# Reading a minibinder interface, mutation by mutation

The target is a peptidase domain protein from Methanomicrobiaceae. Its binding site spans several strands and neighboring loops, where many acidic side chains lie among hydrophobic and aromatic ones.

Target sequence: MITCTASAQIIEEKNGYIVRSGYDVEEETGVLSMNSLASSLYSIRQGDINYHSNYVSSGKTLITYDVDWGDSDNDLGLQVVTPDGTYLGYYHDSIDGSTDGRIYLEISNPGDLSSGSWKGRVRGYSVSGTEYYDWEVIAA

Starting minibinder, 91 residues: GQQLSKEEEKYMRAIVRRAYRLAVRRRRAQQGLPVYHIRFRLSGVTAQDALREMRELGFTSPDAFVDAFRYNFSPENAEALKAYLRREAAQ

Co-folded model of the target and the binder:
Amino acid sequence: MITCTASAQIIEEKNGYIVRSGYDVEEETGVLSMNSLASSLYSIRQGDINYHSNYVSSGKTLITYDVDWGDSDNDLGLQVVTPDGTYLGYYHDSIDGSTDGRIYLEISNPGDLSSGSWKGRVRGYSVSGTEYYDWEVIAA
Amino acid sequence: GQQLSKEEEKYMRAIVRRAYRLAVRRRRAQQGLPVYHIRFRLSGVTAQDALREMRELGFTSPDAFVDAFRYNFSPENAEALKAYLRREAAQ
């Protein structure tokens, strides 16, 4: 029997960048070699845009964004702006086949990622009261 | 004790989900399993789920558990999380 492991699906290709939405995948890269660029909790209200910026050093091949608010009743969106000015998104939690209040992205290109400031913009598209999301950015 | 407001409860649940994610990653690292590029199943995660992961890691108190991740929380969030988990553990 051939068992197919589900893989991340490409949700956008733009200016050489490939954006994938992830799922449970066995990862062979080092368990202890995490290069966490951000790991923080933020708040957001209806119509707000929170601006995040994370520096990515040269030689990285993958950047991941994990935005988790865990509440299917609210709708947050994530836009990523690369150092060279490519606008990716806005993406919503529906892109990974789940509406569980989480946006998970893997972004790469055929070569190394652009080094420099990678911007993340989290927007409250539909928020009742105050929503809280965990913001995690990892470069590898 | 005094009940949390709806907004305070939402805030505390977000902090709890963060603690849960950190704990699961540490447990998986201890087992030699991948800890990145994994969609954790976070829908419906409760304080009791986080306390279960705390116990799986060998911690016997919420305070020790939160202190093990002190660099992943602001001092204010760490203290709030300890208080919340102590309250939930007593139920």
């Amino acid at each position: 029997m051939i068992t197919c492991t589900a893989s991340a699906q490409i949700i956008e290709e733009k200016n050489g960048y490939i954006v994938r939405s992830g799922y449970d995948v066995e990862e062979e890269t080092g368990v202890l070699s995490m290069n966490s660029l951000a790991s923080s909790l933020y708040s957001i209200r209806q119509g707000d845009i929170n601006y995040h910026s994370n520096y990515v050093s040269s030689g990285k091949t993958l950047i991941t964004y994990d935005v988790d608010w865990g509440d299917s009743d609210n709708d947050l969106g994530l836009q990523v702006v690369t150092p060279d000015g490519t606008y990716l998104g806005y993406y919503h939690d529906s892109i990974d086949g789940s509406t569980d209040g989480r946006i998970y992205l893997e972004i790469s290109n055929p070569g190394d990622l652009s080094s420099g400031s990678w911007k993340g913009r989290v927007r409250g598209y539909s928020v009742s009261g105050t929503e809280y999301y965990d913001w995690e950015v990892i470069a590898a | 004790g005094q009940q949390l407001s709806k907004e305070e409860e939402k805030y505390m649940r977000a902090i709890v989900r963060r603690a849960y994610r950190l704990a699961v990653r540490r447990r998986r690292a201890q087992q030699g399993l991948p800890v990145y590029h994994i969609r954790f199943r976070l829908s419906g995660v409760t304080a009791q789920d986080a306390l279960r992961e705390m116990r799986e890691l060998g911690f016997t108190s919420p305070d020790a558990f939160v202190d093990a991740f002190r660099y992943n929380f602001s001092p204010e969030n760490a203290e709030a999380l300890k208080a919340y988990l102590r309250r939930e553990a007593a139920q």

The binder's first helix faces target residues including L41, D68 and D134, while a binder loop lies against the target's Y23, R102 and Y104. All structures and binding outcomes here are computed predictions, with no affinity measurements behind them.

## K10R

What happens when arginine replaces lysine in the binder's first helix?

Result: K10R is far more likely to bind, by the model. Both side chains hydrogen-bond to the target backbone at S128 and T130, but arginine adds salt bridges to D71 and E131 and a bond to the S128 side chain. Its broad guanidinium group probably serves more partners than lysine's amine can. This mutant becomes the running best.

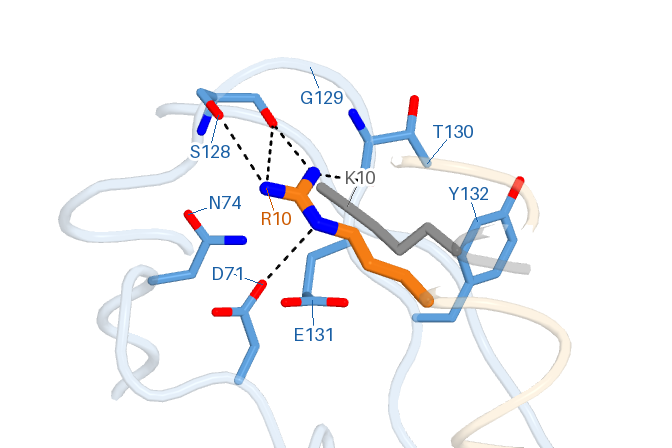
K10R, with the old side chain gray, the new one orange, and target residues including D71, S128 and E131 blue. The close-ups each come from a single predicted structure, whose polar contacts are dashed; a bond that most other predictions lack is treated as absent in the text.

## F40Y

Does a hydroxyl on this binder loop phenylalanine matter?

Result: F40Y is predicted to be harmful. The backbone hydrogen bond to target R102 survives, but contacts elsewhere disappear, including binder H37's bond to target T64. The local contacts don't explain the setback.

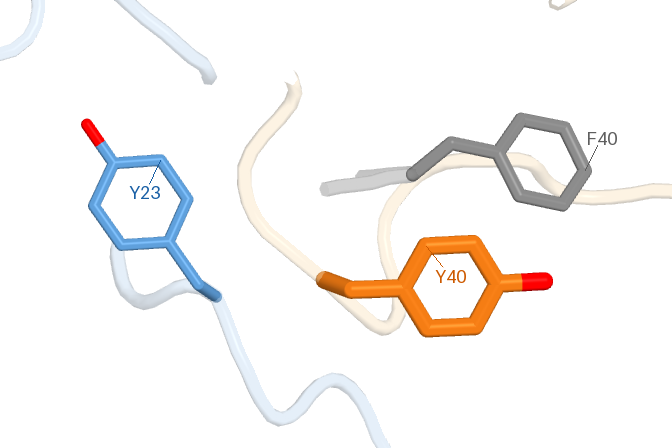
F40Y near target Y23, with the old binder laid onto the new pose.

## R13Y

How does tyrosine compare with arginine at binder helix position 13?

Result: By the model, R13Y is less likely to bind. Arginine forms salt bridges with target D71 and E131 and bonds to the backbone of W69 and G70. Tyrosine merely rests against G70, suggesting that this acidic patch prefers a charged hydrogen-bond donor.

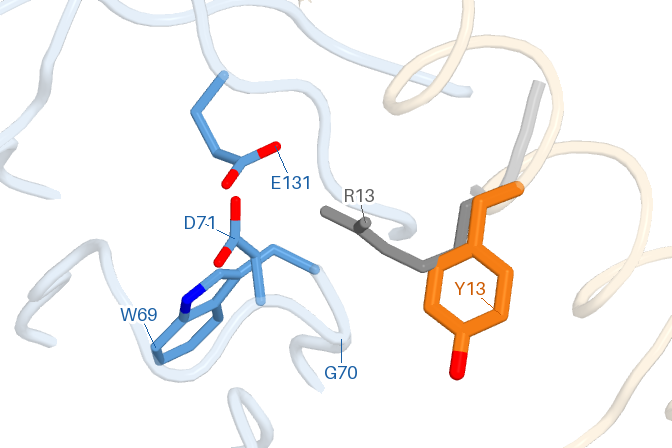
R13Y beside target W69, G70, D71 and E131.

## R39F

What does phenylalanine do in place of this binder loop arginine?

Result: R39F is predicted to be very harmful. Arginine lies against target Y23, R102 and Y104 and pairs with D96 and D100. With phenylalanine, the binder shifts and the ring meets target E27 instead. A wholly nonpolar side chain may be a poor match for the original, partly polar spot.

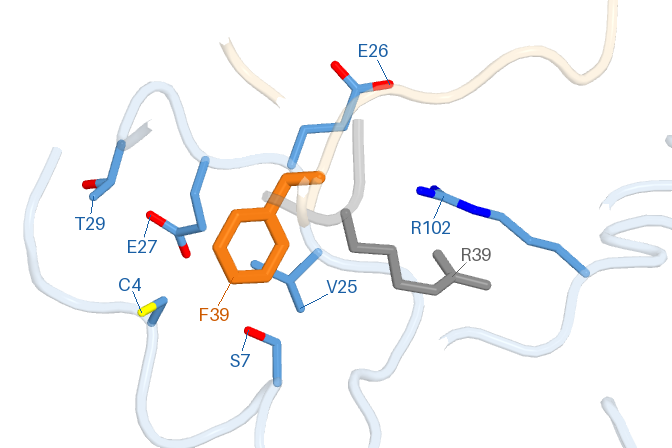
R39F with target residues including E26, E27 and R102.

## A14V and I15L

What comes of changing two hydrophobic neighbors in the binder helix?

Result: The A14V and I15L mutant is more likely to bind, by the model. Alanine touches target L41 and Y132, whereas valine reaches L41, W69, Y133 and D134. Binder residue 15 only grazes L41 in either form. Valine's fuller packing is a plausible cause, though neither mutation is tested alone. Both join the running best.

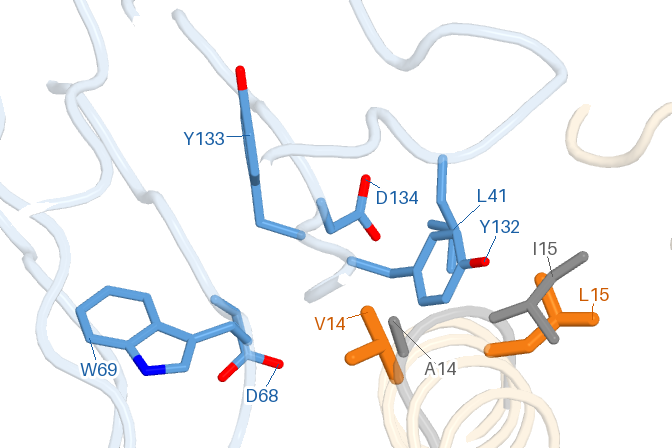
A14V and I15L near target L41, W69, Y133 and D134.

## R17K

Are arginine and lysine interchangeable at binder helix position 17?

Result: R17K is predicted to be harmful. Arginine makes a salt bridge with target D68, while lysine only brushes D68 and G70. The charge is unchanged, so reach or geometry probably matters.

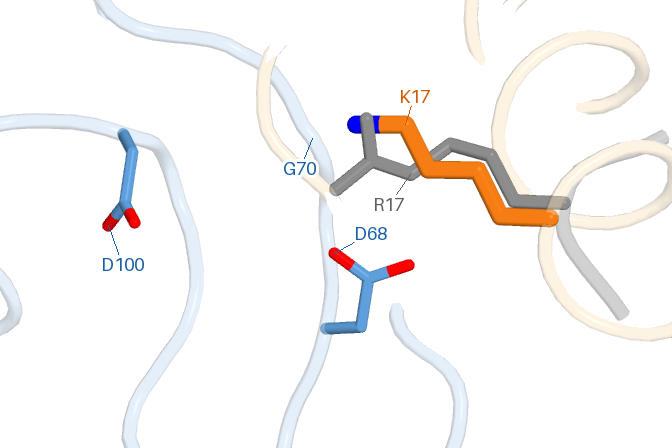
R17K with target D68, G70 and D100.

## V14H

How does histidine fare at binder helix position 14?

Result: V14H is far less likely to bind, by the model. Valine nestles against target L41, W69, Y133 and D134, but the mutant cannot be placed reliably on the target. Histidine may be too large or polar here, although there are no dependable contacts to check.

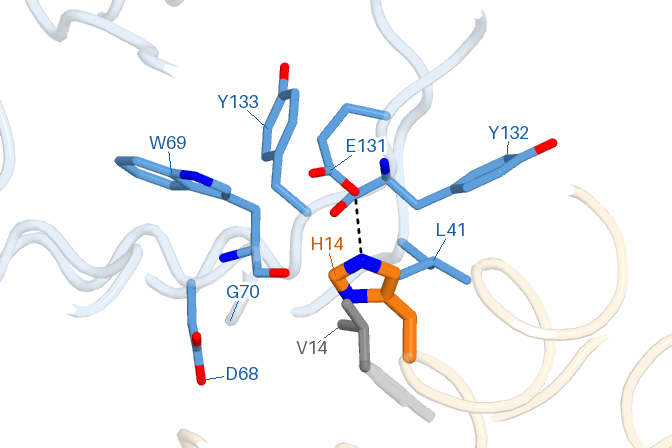
V14H with target residues including L41, W69 and Y133.

## R28Y

What if tyrosine replaces an arginine farther along the binder helix?

Result: R28Y is predicted to be harmless, with no clear gain. Arginine has no consistent partner. Tyrosine bonds to the backbone of target M1, while the binder loop loses packing against target V31 and L62. The changes may offset each other, and the running best keeps R28.

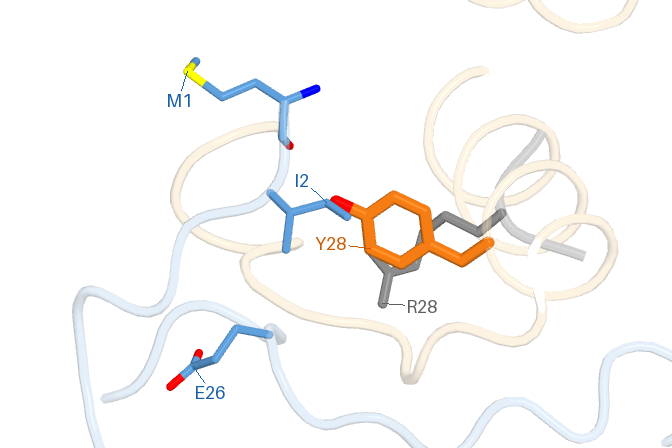
R28Y near target M1, I2 and E26.

## R41D

What follows from reversing a charge in the binder loop?

Result: R41D is predicted to be helpful. Old and new residues alike make only glancing contact with target R102, and binder H37 gains packing against target A139. Relieving repulsion near R102 could contribute, but no new salt bridge appears to explain the gain. R41D is carried forward.

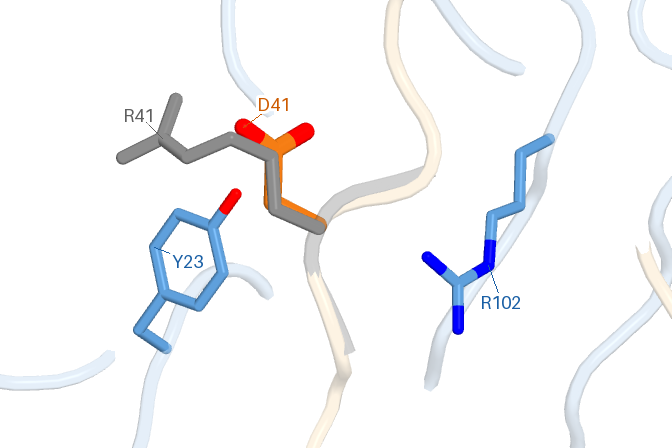
R41D with target Y23 and R102.

## E7D and H37R

How does a shorter acid in the binder helix combine with arginine in the loop?

Result: Together, E7D and H37R leave the design less likely to bind, by the model. Aspartate keeps the bond to target T130's backbone but loses the one to its side chain. Histidine fits against target L62, T64 and I138 through A140; arginine retains only L62 and adds a salt bridge to E106. That bridge apparently cannot cover the losses, though either mutation could be responsible.

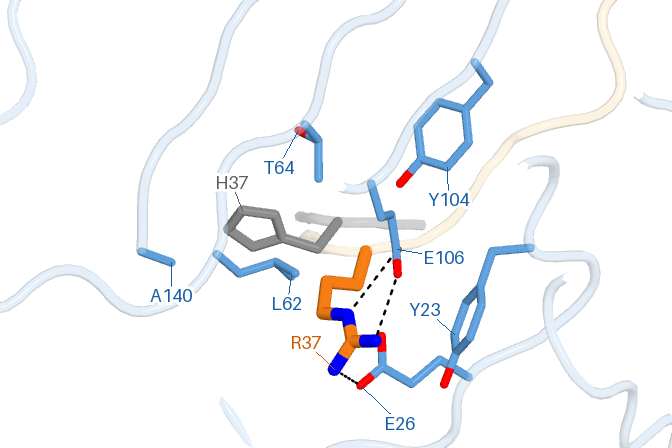
H37R among target L62, T64, Y104 and E106.

## R10Y and I38L

What about tyrosine in the binder helix alongside leucine in the loop?

Result: R10Y with I38L is predicted to be very harmful. In the running best, binder R10 pairs with target D71 and E131, and binder I38's backbone bonds to target Y104. The mutant has no trustworthy placement. Losing the arginine network is a likely cause, but I38L may contribute.

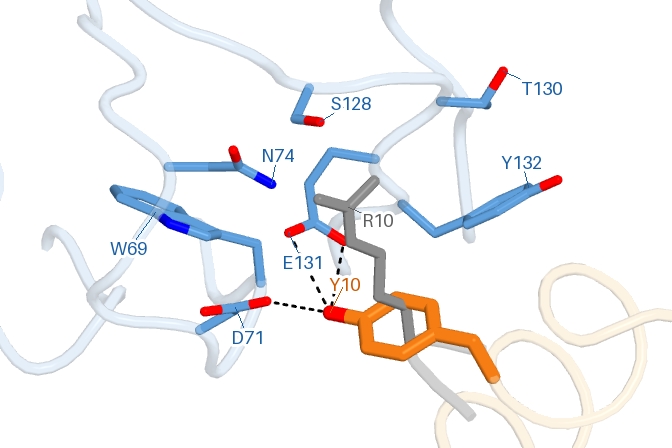
R10Y with target D71, S128, T130 and E131.

## R21Y

How does the design respond to tyrosine at binder helix position 21?

Result: R21Y is about as likely to bind as the running best, by the model. Salt bridges to target D66 and E136 give way to packing and a hydrogen bond with E136. Removing a positive charge near target R102 may help balance the trade. The mutation is not kept.

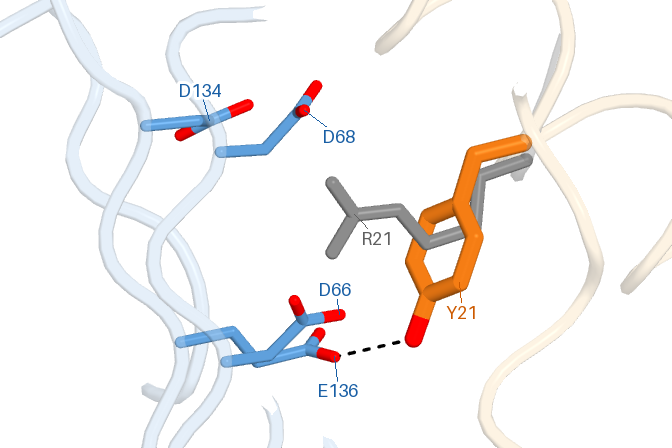
R21Y near target D66, D68, D134 and E136.

## R18M

What changes when methionine replaces this binder helix arginine?

Result: R18M is predicted to be harmless. Arginine's salt bridge to target D134 and bond to the A38 backbone are exchanged for packing on S40 and D134. A long neutral side chain seems sufficient, but offers no advantage, so binder R18 stays.

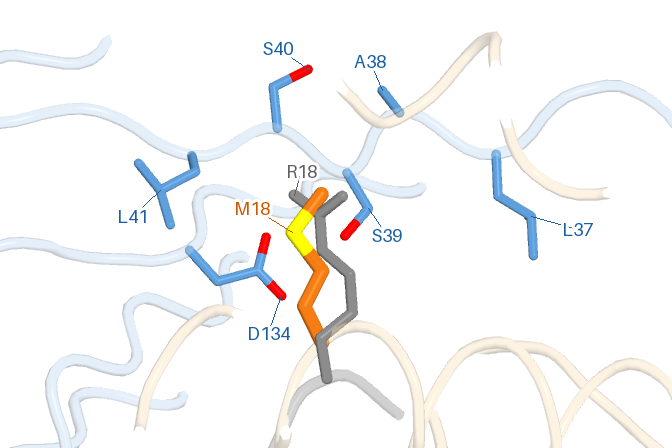
R18M beside target A38, S40 and D134.

## E7L and R18K

What do leucine and lysine do together in the binder helix?

Result: The pairing of E7L and R18K is predicted to be harmful. Leucine touches target T130 and Y132 but lacks glutamate's hydrogen bonds. Lysine keeps the bridge to target D134 while losing the A38 bond. Since binder position 18 tolerates methionine, E7L is the likelier cause, though it is not isolated.

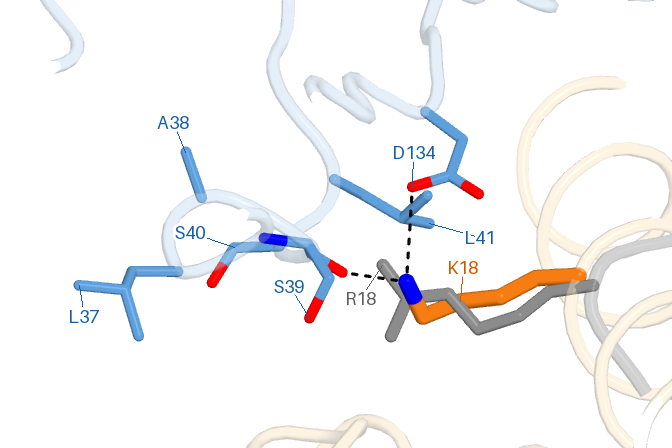
R18K with target L37, A38 and D134.

## R39Y and F40Y

How do two adjacent tyrosines fare in the binder loop?

Result: R39Y with F40Y is predicted to be harmless. Binder Y39 gives up the salt bridges to target D96 and D100 but sits against Y23, R102 and Y104; binder Y40 keeps its backbone bond to R102. Those bridges therefore seem dispensable here. The contacts don't explain why F40Y is tolerated in this combination, and neither mutation is kept.

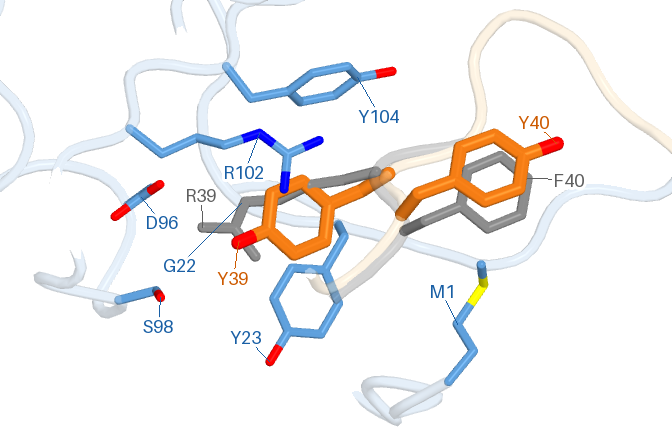
R39Y and F40Y near target Y23, D96, R102 and Y104.

## R10L and R39K

What happens with leucine in the binder helix and lysine in the loop?

Result: By the model, the R10L and R39K mutant is far less likely to bind. Leucine loses arginine's salt bridges and hydrogen bonds, scarcely reaching the target. Lysine retains target D96 and Y104 but loses D100 and Y23. The loss at binder position 10 looks larger, although the effects cannot be separated.

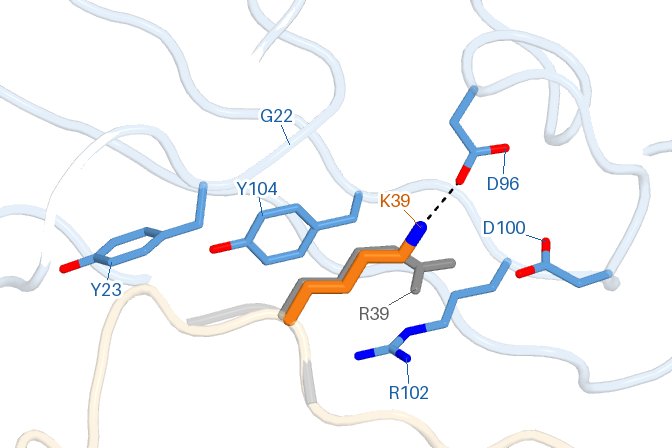
R39K with target Y23, D96, D100 and Y104.

## K10R, A14V, I15L and R41D together

The overall best carries these four mutations and is far more likely to bind than the start, by the model.

Final sequence: GQQLSKEEERYMRVLVRRAYRLAVRRRRAQQGLPVYHIRFDLSGVTAQDALREMRELGFTSPDAFVDAFRYNFSPENAEALKAYLRREAAQ

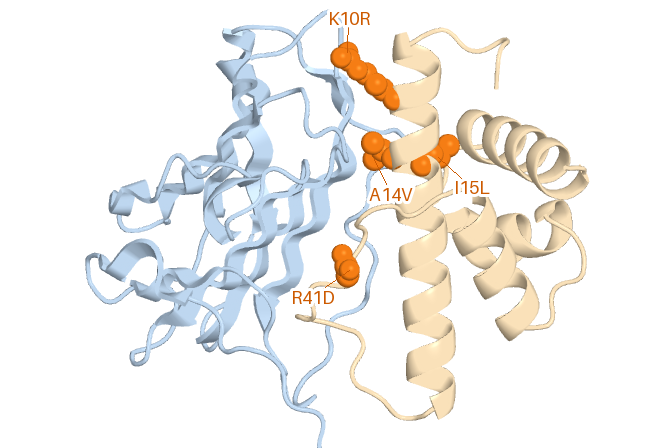
The final complex, with the target pale blue, the binder pale orange and the mutated side chains as orange spheres.

## What this target wants

Along the binder helix, the predictions favor arginine at positions 10, 13 and 17, facing target E131, D71 and D68. Lysine falls short at both 10 and 17. They also favor compact hydrophobic packing from binder V14, tested alongside L15, and probably glutamate at 7 to bond with target T130.

In the binder loop, the favored arrangement has histidine at 37, backbone bonds from 38 and 40 to target Y104 and R102, and aspartate over arginine at 41. Binder position 39 appears to want packing plus a polar tip, from arginine or, alongside F40Y, tyrosine.

Binder positions 18, 21 and 28 each tolerate a neutral replacement. The predictions argue against tyrosine at 13, histidine at 14, phenylalanine at 39 and F40Y alone, and strongly against both combinations that remove R10.